Substitutions in a minibinder against a glyoxalase-related protein

The target is a protein from Rhodobacterales that contains a glyoxalase-related domain. Its binding site consists mostly of loops, which the 80-residue binder meets with its first and third helices.

Target sequence: MTENLPTIAQAKAMAREWRAARQQAGESLRHGAALEHVARQLGFRDWNLCAAMLSQAEAQRYQPGQVVRGRYLSQPFSARVLRATAVEGRVGWVRLELDLEVPVDVVTSQRFSSFRRRVNGVIGPEGFSREQTSDGQPHLVIDP

Starting binder: SKEEEKRAKEKIKYLSSEGMKVFFDYMYDEDAAGDEEDRKEALKKLESLLKQLESIPTNSKSLKLAIENIERMIRILRAQ

In silico complex, binder last:
């Protein structure tokens, strides 16, 4: 079995459940203390090390050659993953380099077009970028 | 009218951006509490934003995408 580590979402859920039980018993605990508890339960020295390992596992969900679907600049795409790397300092975030089957127009001008086949983006574990287009949409969305 | 369409576009942009802020603040703020009360509060905010988007009388693509994004965010938080 190669799955002896939870996902980031699962680890945070474990921390949330542990903290809620302690608070229901009258203890005042910070979220950070719950994360440290979960890290030690998983066999890590601290949450910083645990989070680094879990973030690496998140990036490994995307293999070179894998096909993903989503939206880029609000345009639907299908793409092959060229590279996926964990983002240092942002737990669970993945930098993706994608090769699009159909190029997308990255220029919003009515007069000009600029089509891109290669797209880079950074997404969280749930598949959304934090960056937004000018109309408030996520810049990059990866479908589950 | 032209003024009504401009207000709708600006409202869609505002509501969509607020939804993203609520979602990312809950999901990814490493210093914030991720407890059940925070989740319920984020859900209430997202549900309110969804209702406001759904009340906008337009068929624009941007409205449809904003609704779809917030609906996905709500599903994610409910599954936590």
């Amino acid at each position: 079995m190669t799955e002896n580590l939870p996902t980031i979402a699962q680890a945070k859920a474990m921390a949330r459940e542990w903290r809620a039980a302690r608070q229901q018993a009258g203890e005042s605990l910070r979220h950070g203390a719950a994360l440290e508890h979960v890290a030690r339960q998983l066999g890590f020295r601290d949450w910083n090390l645990c989070a680094a390992m879990l973030s690496q596992a998140e990036a490994q969900r995307y293999q070179p050659g894998q096909v993903v679907r989503g939206r880029y600049l609000s345009q639907p795409f299908s793409a092959r993953v060229l590279r996926a790397t964990a983002v240092e300092g942002r737990v669970g975030w993945v930098r993706l380099e994608l090769d699009l089957e159909v190029p997308v127009d990255v220029v919003t001008s009515q007069r000009f077009s600029s089509f891109r086949r290669r797209v880079n983006g950074v997404i969280g574990p749930e598949g959304f970028s934090r960056e937004q287009t000018s109309d408030g949409q996520p810049h990059l969305v990866i479908d589950p | 009218s032209k003024e009504e369409e401009k207000r709708a576009k600006e409202k869609i942009k505002y509501l969509s951006s607020e939804g993203m802020k609520v979602f990312f603040d809950y999901m990814y703020d490493e210093d914030a509490a991720g407890d059940e009360e925070d989740r319920k509060e984020a859900l209430k905010k997202l549900e309110s934003l969804l209702k406001q988007l759904e009340s906008i009388p337009t068929n624009s693509k941007s409205l449809k995408l904003a609704i779809e994004n917030i609906e996905r965010m709500i599903r994610i938080l409910r599954a936590q």

None of these binders has been made or tested, and all structures and outcomes are computed rather than measured. Each mutant adds one substitution to the best design so far and is compared with it.

1. Is the mutant with G to P at position 34 predicted to be a stronger or weaker binder than the starting design? Result: Stronger, and P34 is carried forward. Either residue only grazes target R16 from a binder loop, so contacts do not explain the gain. Proline restricts the backbone and may steady the loop.

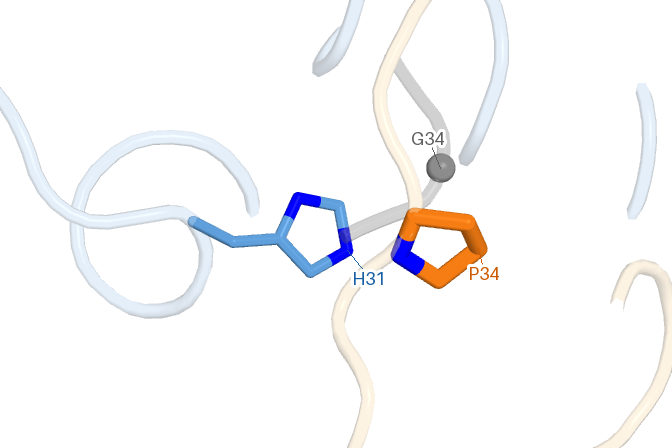
G to P at position 34 near target H31, with the old residue gray, the new one orange and the target blue. The close-ups each come from a single predicted structure, whose polar contacts are dashed; the description keeps to bonds found in a majority of the models.

2. With M to N at position 20, is predicted binding tightened or loosened? Result: Greatly loosened, by the look of it. In helix 1, M20 lies against target Q132 and P138, whereas the mutant cannot be placed reliably on the target. The shorter, polar asparagine probably cannot replace that nonpolar packing.

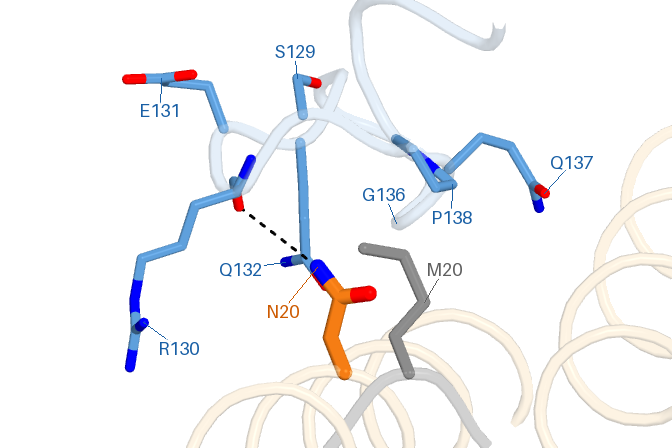
M to N at position 20, with target residues including Q132 and P138.

3. How does M to Y at position 73 change computed affinity? Result: It probably raises it, and Y73 is kept. Both residues rest on target F128 from helix 3, but a ring may fit that aromatic neighbor better. Elsewhere, binder Y28 gains a hydrogen bond to target E126, while binder S16 and M20 settle against target G136 and R130, respectively.

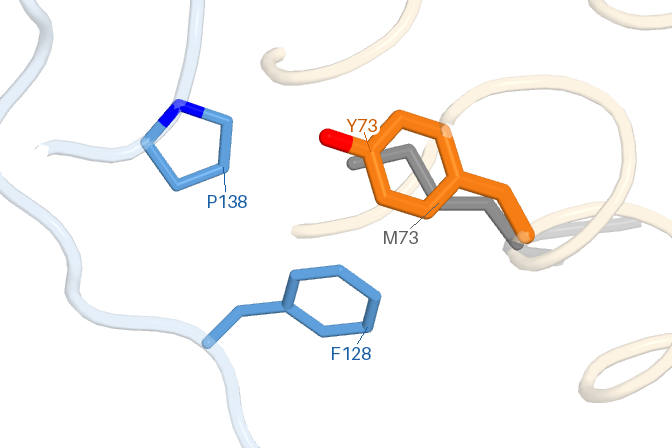
M to Y at position 73, with target F128 and P138.

4. Would V to I at position 22 be expected to make binding weaker or stronger? Result: Probably neither, so V22 stays. Neither side chain keeps steady contact with the target from this helix 1 position, which may be why the extra carbon matters little.

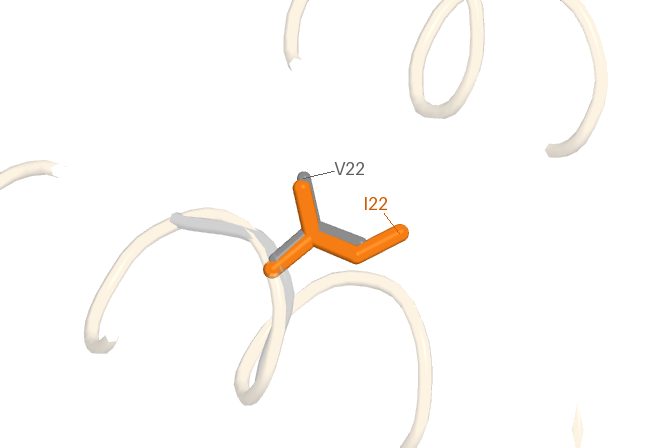
V to I at position 22, with no target residue close enough to draw.

5. Is the mutant with Y to W at position 28 modelled as a stronger or weaker binder? Result: Much weaker. Tryptophan retains the packing from helix 1 onto target W93 and P125, but touches target E126 without tyrosine's hydrogen bond. Losing the hydroxyl or adding bulk may outweigh a new salt bridge from binder R72 to target D143.

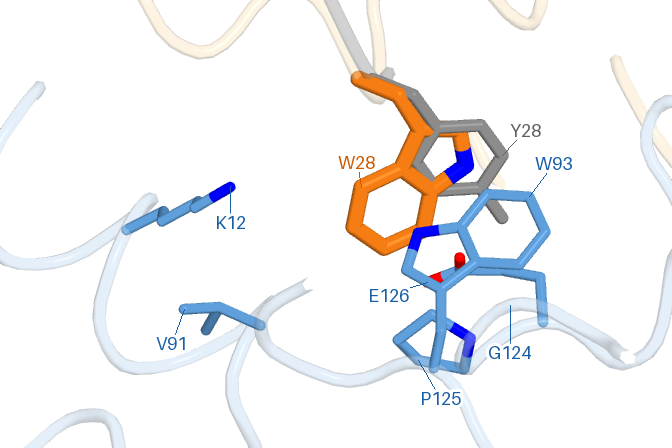
Y to W at position 28, with target residues including W93, P125 and E126.

6. With F to R at position 23, is computed binding tightened or loosened? Result: Sharply loosened, it seems. F23 in helix 1 sits against target E126 and F128, and the arginine mutant has no dependable bound arrangement. A flexible, charged chain is probably a poor replacement for the flat, nonpolar ring.

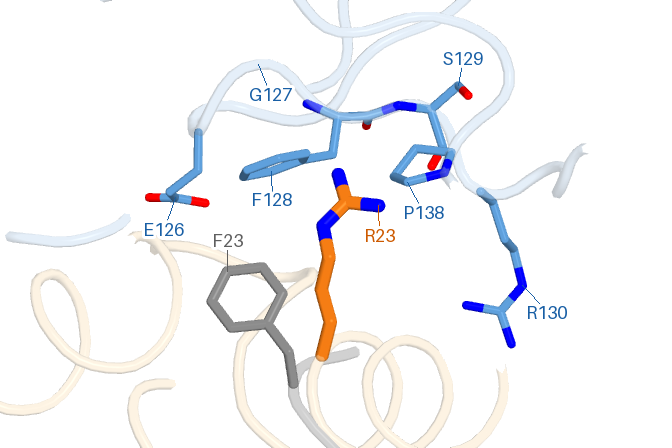
F to R at position 23, with the mutant laid onto the earlier design's pose near target E126 and F128.

7. How does F to I at position 23 change predicted affinity? Result: It probably lowers it a great deal. Isoleucine still meets target F128 but no longer E126, and hydrogen bonds from binder Y28 to target E126 and from the binder S62 backbone to target Q137 disappear. Being hydrophobic is apparently not enough here.

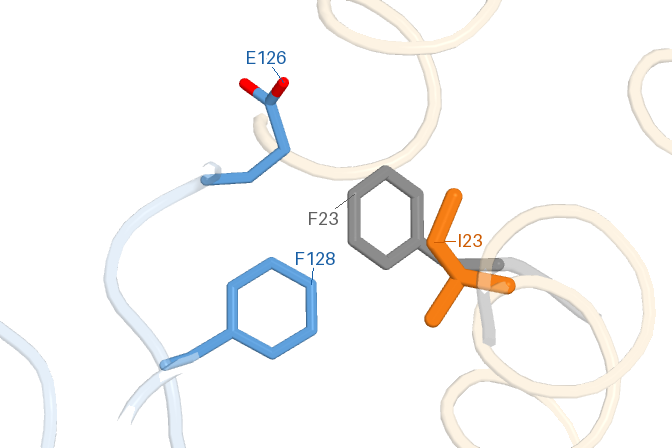
F to I at position 23, with target E126 and F128.

8. Would I to K at position 76 be expected to make binding weaker or stronger? Result: Far weaker, most likely. I76 in helix 3 touches target E126 and F128. Lysine forms a salt bridge with E126 but leaves F128, and the hydrogen bond from binder Y28 shifts to the E126 backbone. The charge pair seemingly cannot repay these changes.

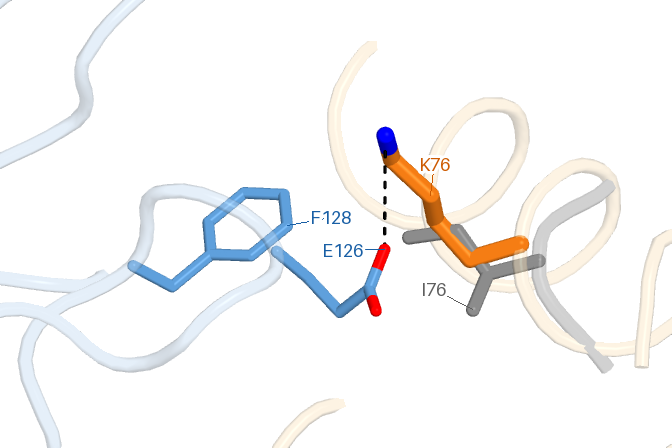
I to K at position 76, with target E126 and F128.

9. Is the mutant with S to Q at position 16 predicted to be a stronger or weaker binder? Result: Much weaker. S16 in helix 1 nestles against target G136 and hydrogen bonds to its backbone. With glutamine, no convincing complex emerges, perhaps because so close an approach leaves no room for a longer side chain.

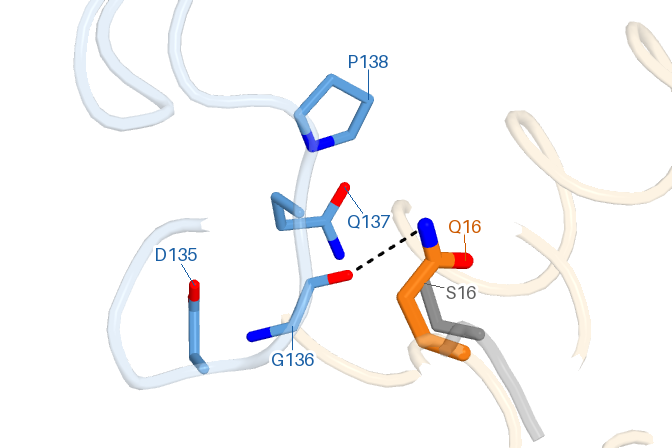
S to Q at position 16, with target D135 through P138.

10. With L to R at position 65, is modelled binding tightened or loosened? Result: Loosened, by the look of it. Like leucine, arginine reaches from helix 3 to target R71 and S74, and it adds a hydrogen bond to the S74 backbone. Binder S16 stops packing against target G136. Placing a positive charge beside target R71 may cost more than the new bond returns.

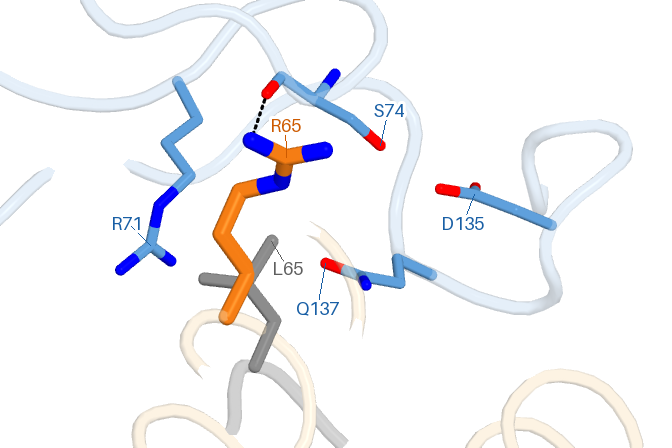
L to R at position 65, with target residues including R71 and S74.

11. How does M to Y at position 27 change computed affinity? Result: It probably lowers it steeply. Tyrosine keeps methionine's contact from helix 1 to target E126 and adds a hydrogen bond, but E126 loses its packing with binder F23 and its hydrogen bond with binder Y28. The new ring appears to compete with its neighbors.

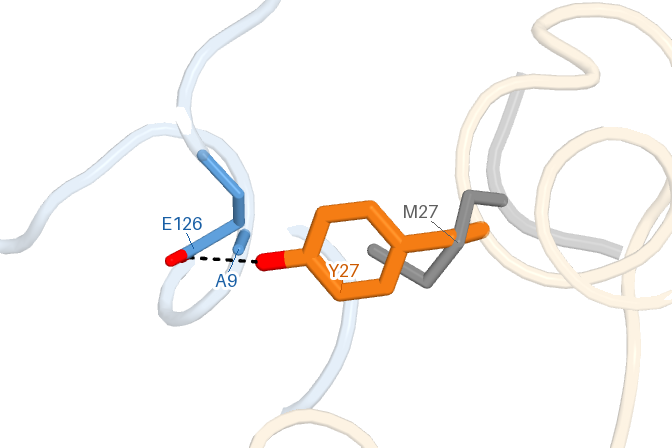
M to Y at position 27, with target A9 and E126.

12. Would A to S at position 66 be expected to make binding weaker or stronger? Result: Probably neither, so A66 stays. Alanine in helix 3 only brushes target Q137, while serine hydrogen bonds to it. The binder S62 backbone loses its bond to Q137, and binder S16 switches from target G136 to Q137, suggesting an even trade.

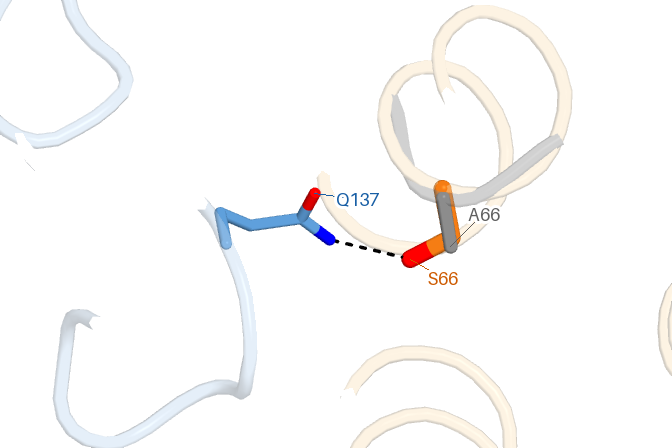
A to S at position 66, with target Q137.

13. Is the mutant with E to Q at position 68 predicted to be a stronger or weaker binder? Result: Neither; it is about on par, and E68 stays. The salt bridge from helix 3 to target R71 fades to a glancing contact, which suggests that this charge pair contributes little.

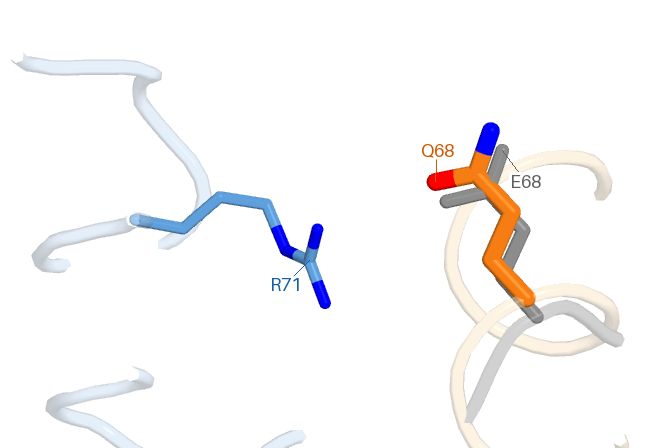
E to Q at position 68, with target R71.

14. With F to L at position 23, is predicted binding tightened or loosened? Result: Greatly loosened, it appears. Like isoleucine, leucine keeps target F128 but gives up E126, and binder Y28 again loses its hydrogen bond to E126. Together, the substitutions here suggest that the ring's shape and reach are needed to span both target residues.

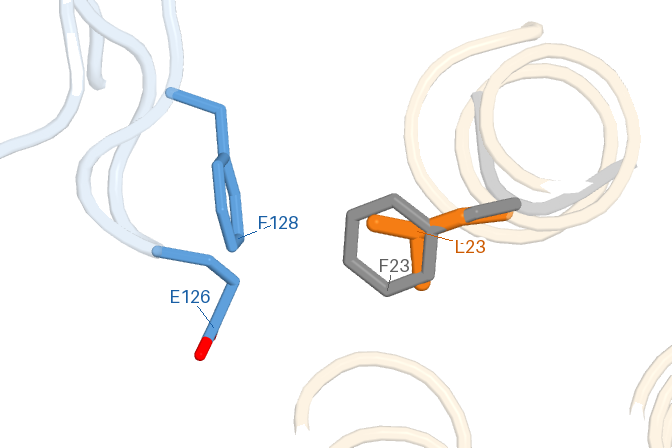
F to L at position 23, with target E126 and F128.

15. How does I to F at position 76 change modelled affinity? Result: It probably lowers it severely. Phenylalanine touches target E126 but not F128. Binder F23 also parts from target F128, and binder M27 from target E126, so the larger side chain may wedge this cluster apart.

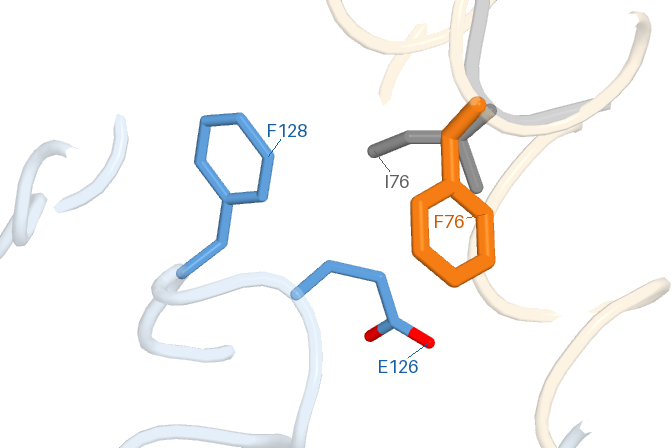
I to F at position 76, with target E126 and F128.

16. Would L to N at position 65 be expected to make binding weaker or stronger? Result: Stronger, most likely, and N65 is kept. Asparagine stays against target R71 and trades packing on target S74 for a hydrogen bond to its backbone, while binder S62 gains a bond to target D135. Arginine also bonds to S74, so the advantage may lie in doing so with a compact, uncharged side chain.

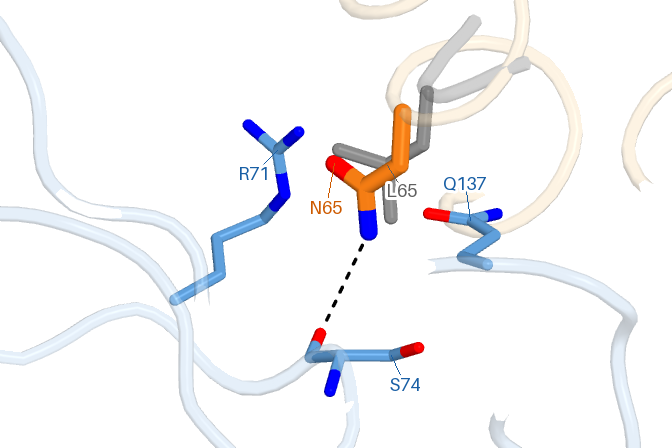
L to N at position 65, with target R71, S74 and Q137.

17. Is the mutant with F to L at position 24 predicted to be a stronger or weaker binder? Result: Weaker. F24 in helix 1 spreads across target W93, F128, S129 and R130, whereas leucine reaches only R130. A new hydrogen bond from binder K13 to the target S134 backbone apparently cannot offset the lost aromatic packing.

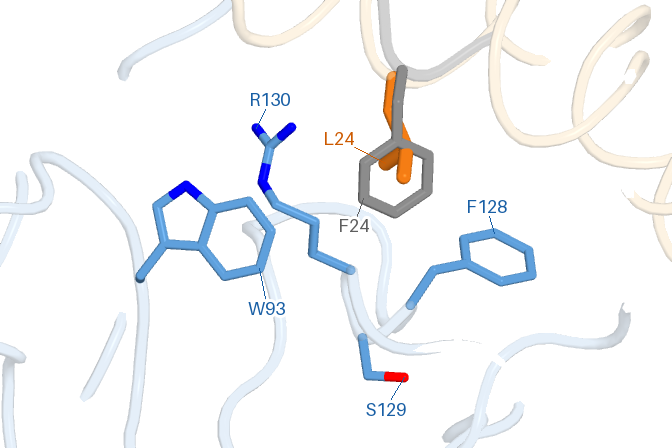
F to L at position 24, with target W93, F128, S129 and R130.

The best design overall combines G to P at position 34, M to Y at position 73 and L to N at position 65. It is predicted to bind far better than the starting design, and its interface is modelled with confidence.

Final binder: SKEEEKRAKEKIKYLSSEGMKVFFDYMYDEDAAPDEEDRKEALKKLESLLKQLESIPTNSKSLKNAIENIERYIRILRAQ

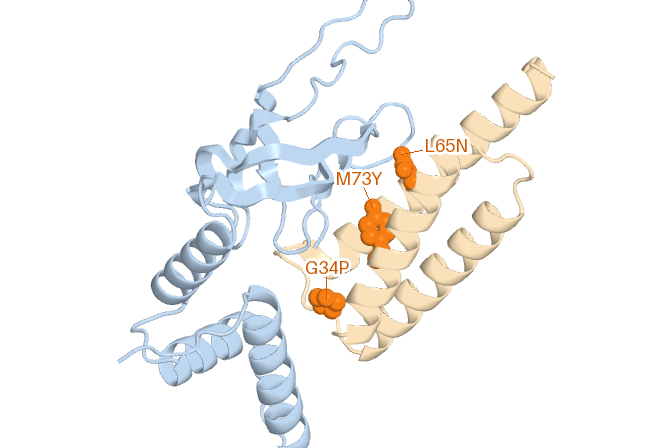
The final complex, with the target pale blue, the binder pale orange and the side chains that differ from the start as orange spheres.

The predictions favor closely fitted packing around target W93, E126 and F128. On the binder, that means phenylalanine at 23 and 24, tyrosine at 28 and 73, flexible methionine at 27 and branched isoleucine at 76. They also favor methionine at 20 against target Q132 and P138, a small serine at 16 beside target G136, neutral asparagine at 65 by target R71 and S74, and proline in the loop at 34. Binder positions 22, 66 and 68 tolerate the conservative substitutions tried.

The predictions argue against removing the rings at binder positions 23 and 24, adding bulk at 16, 27, 28 or 76, putting a short polar residue at 20, or introducing positive charge at 23, 65 or 76. A new hydrogen bond or salt bridge is not expected to help when it disrupts the existing fit around target E126 and F128.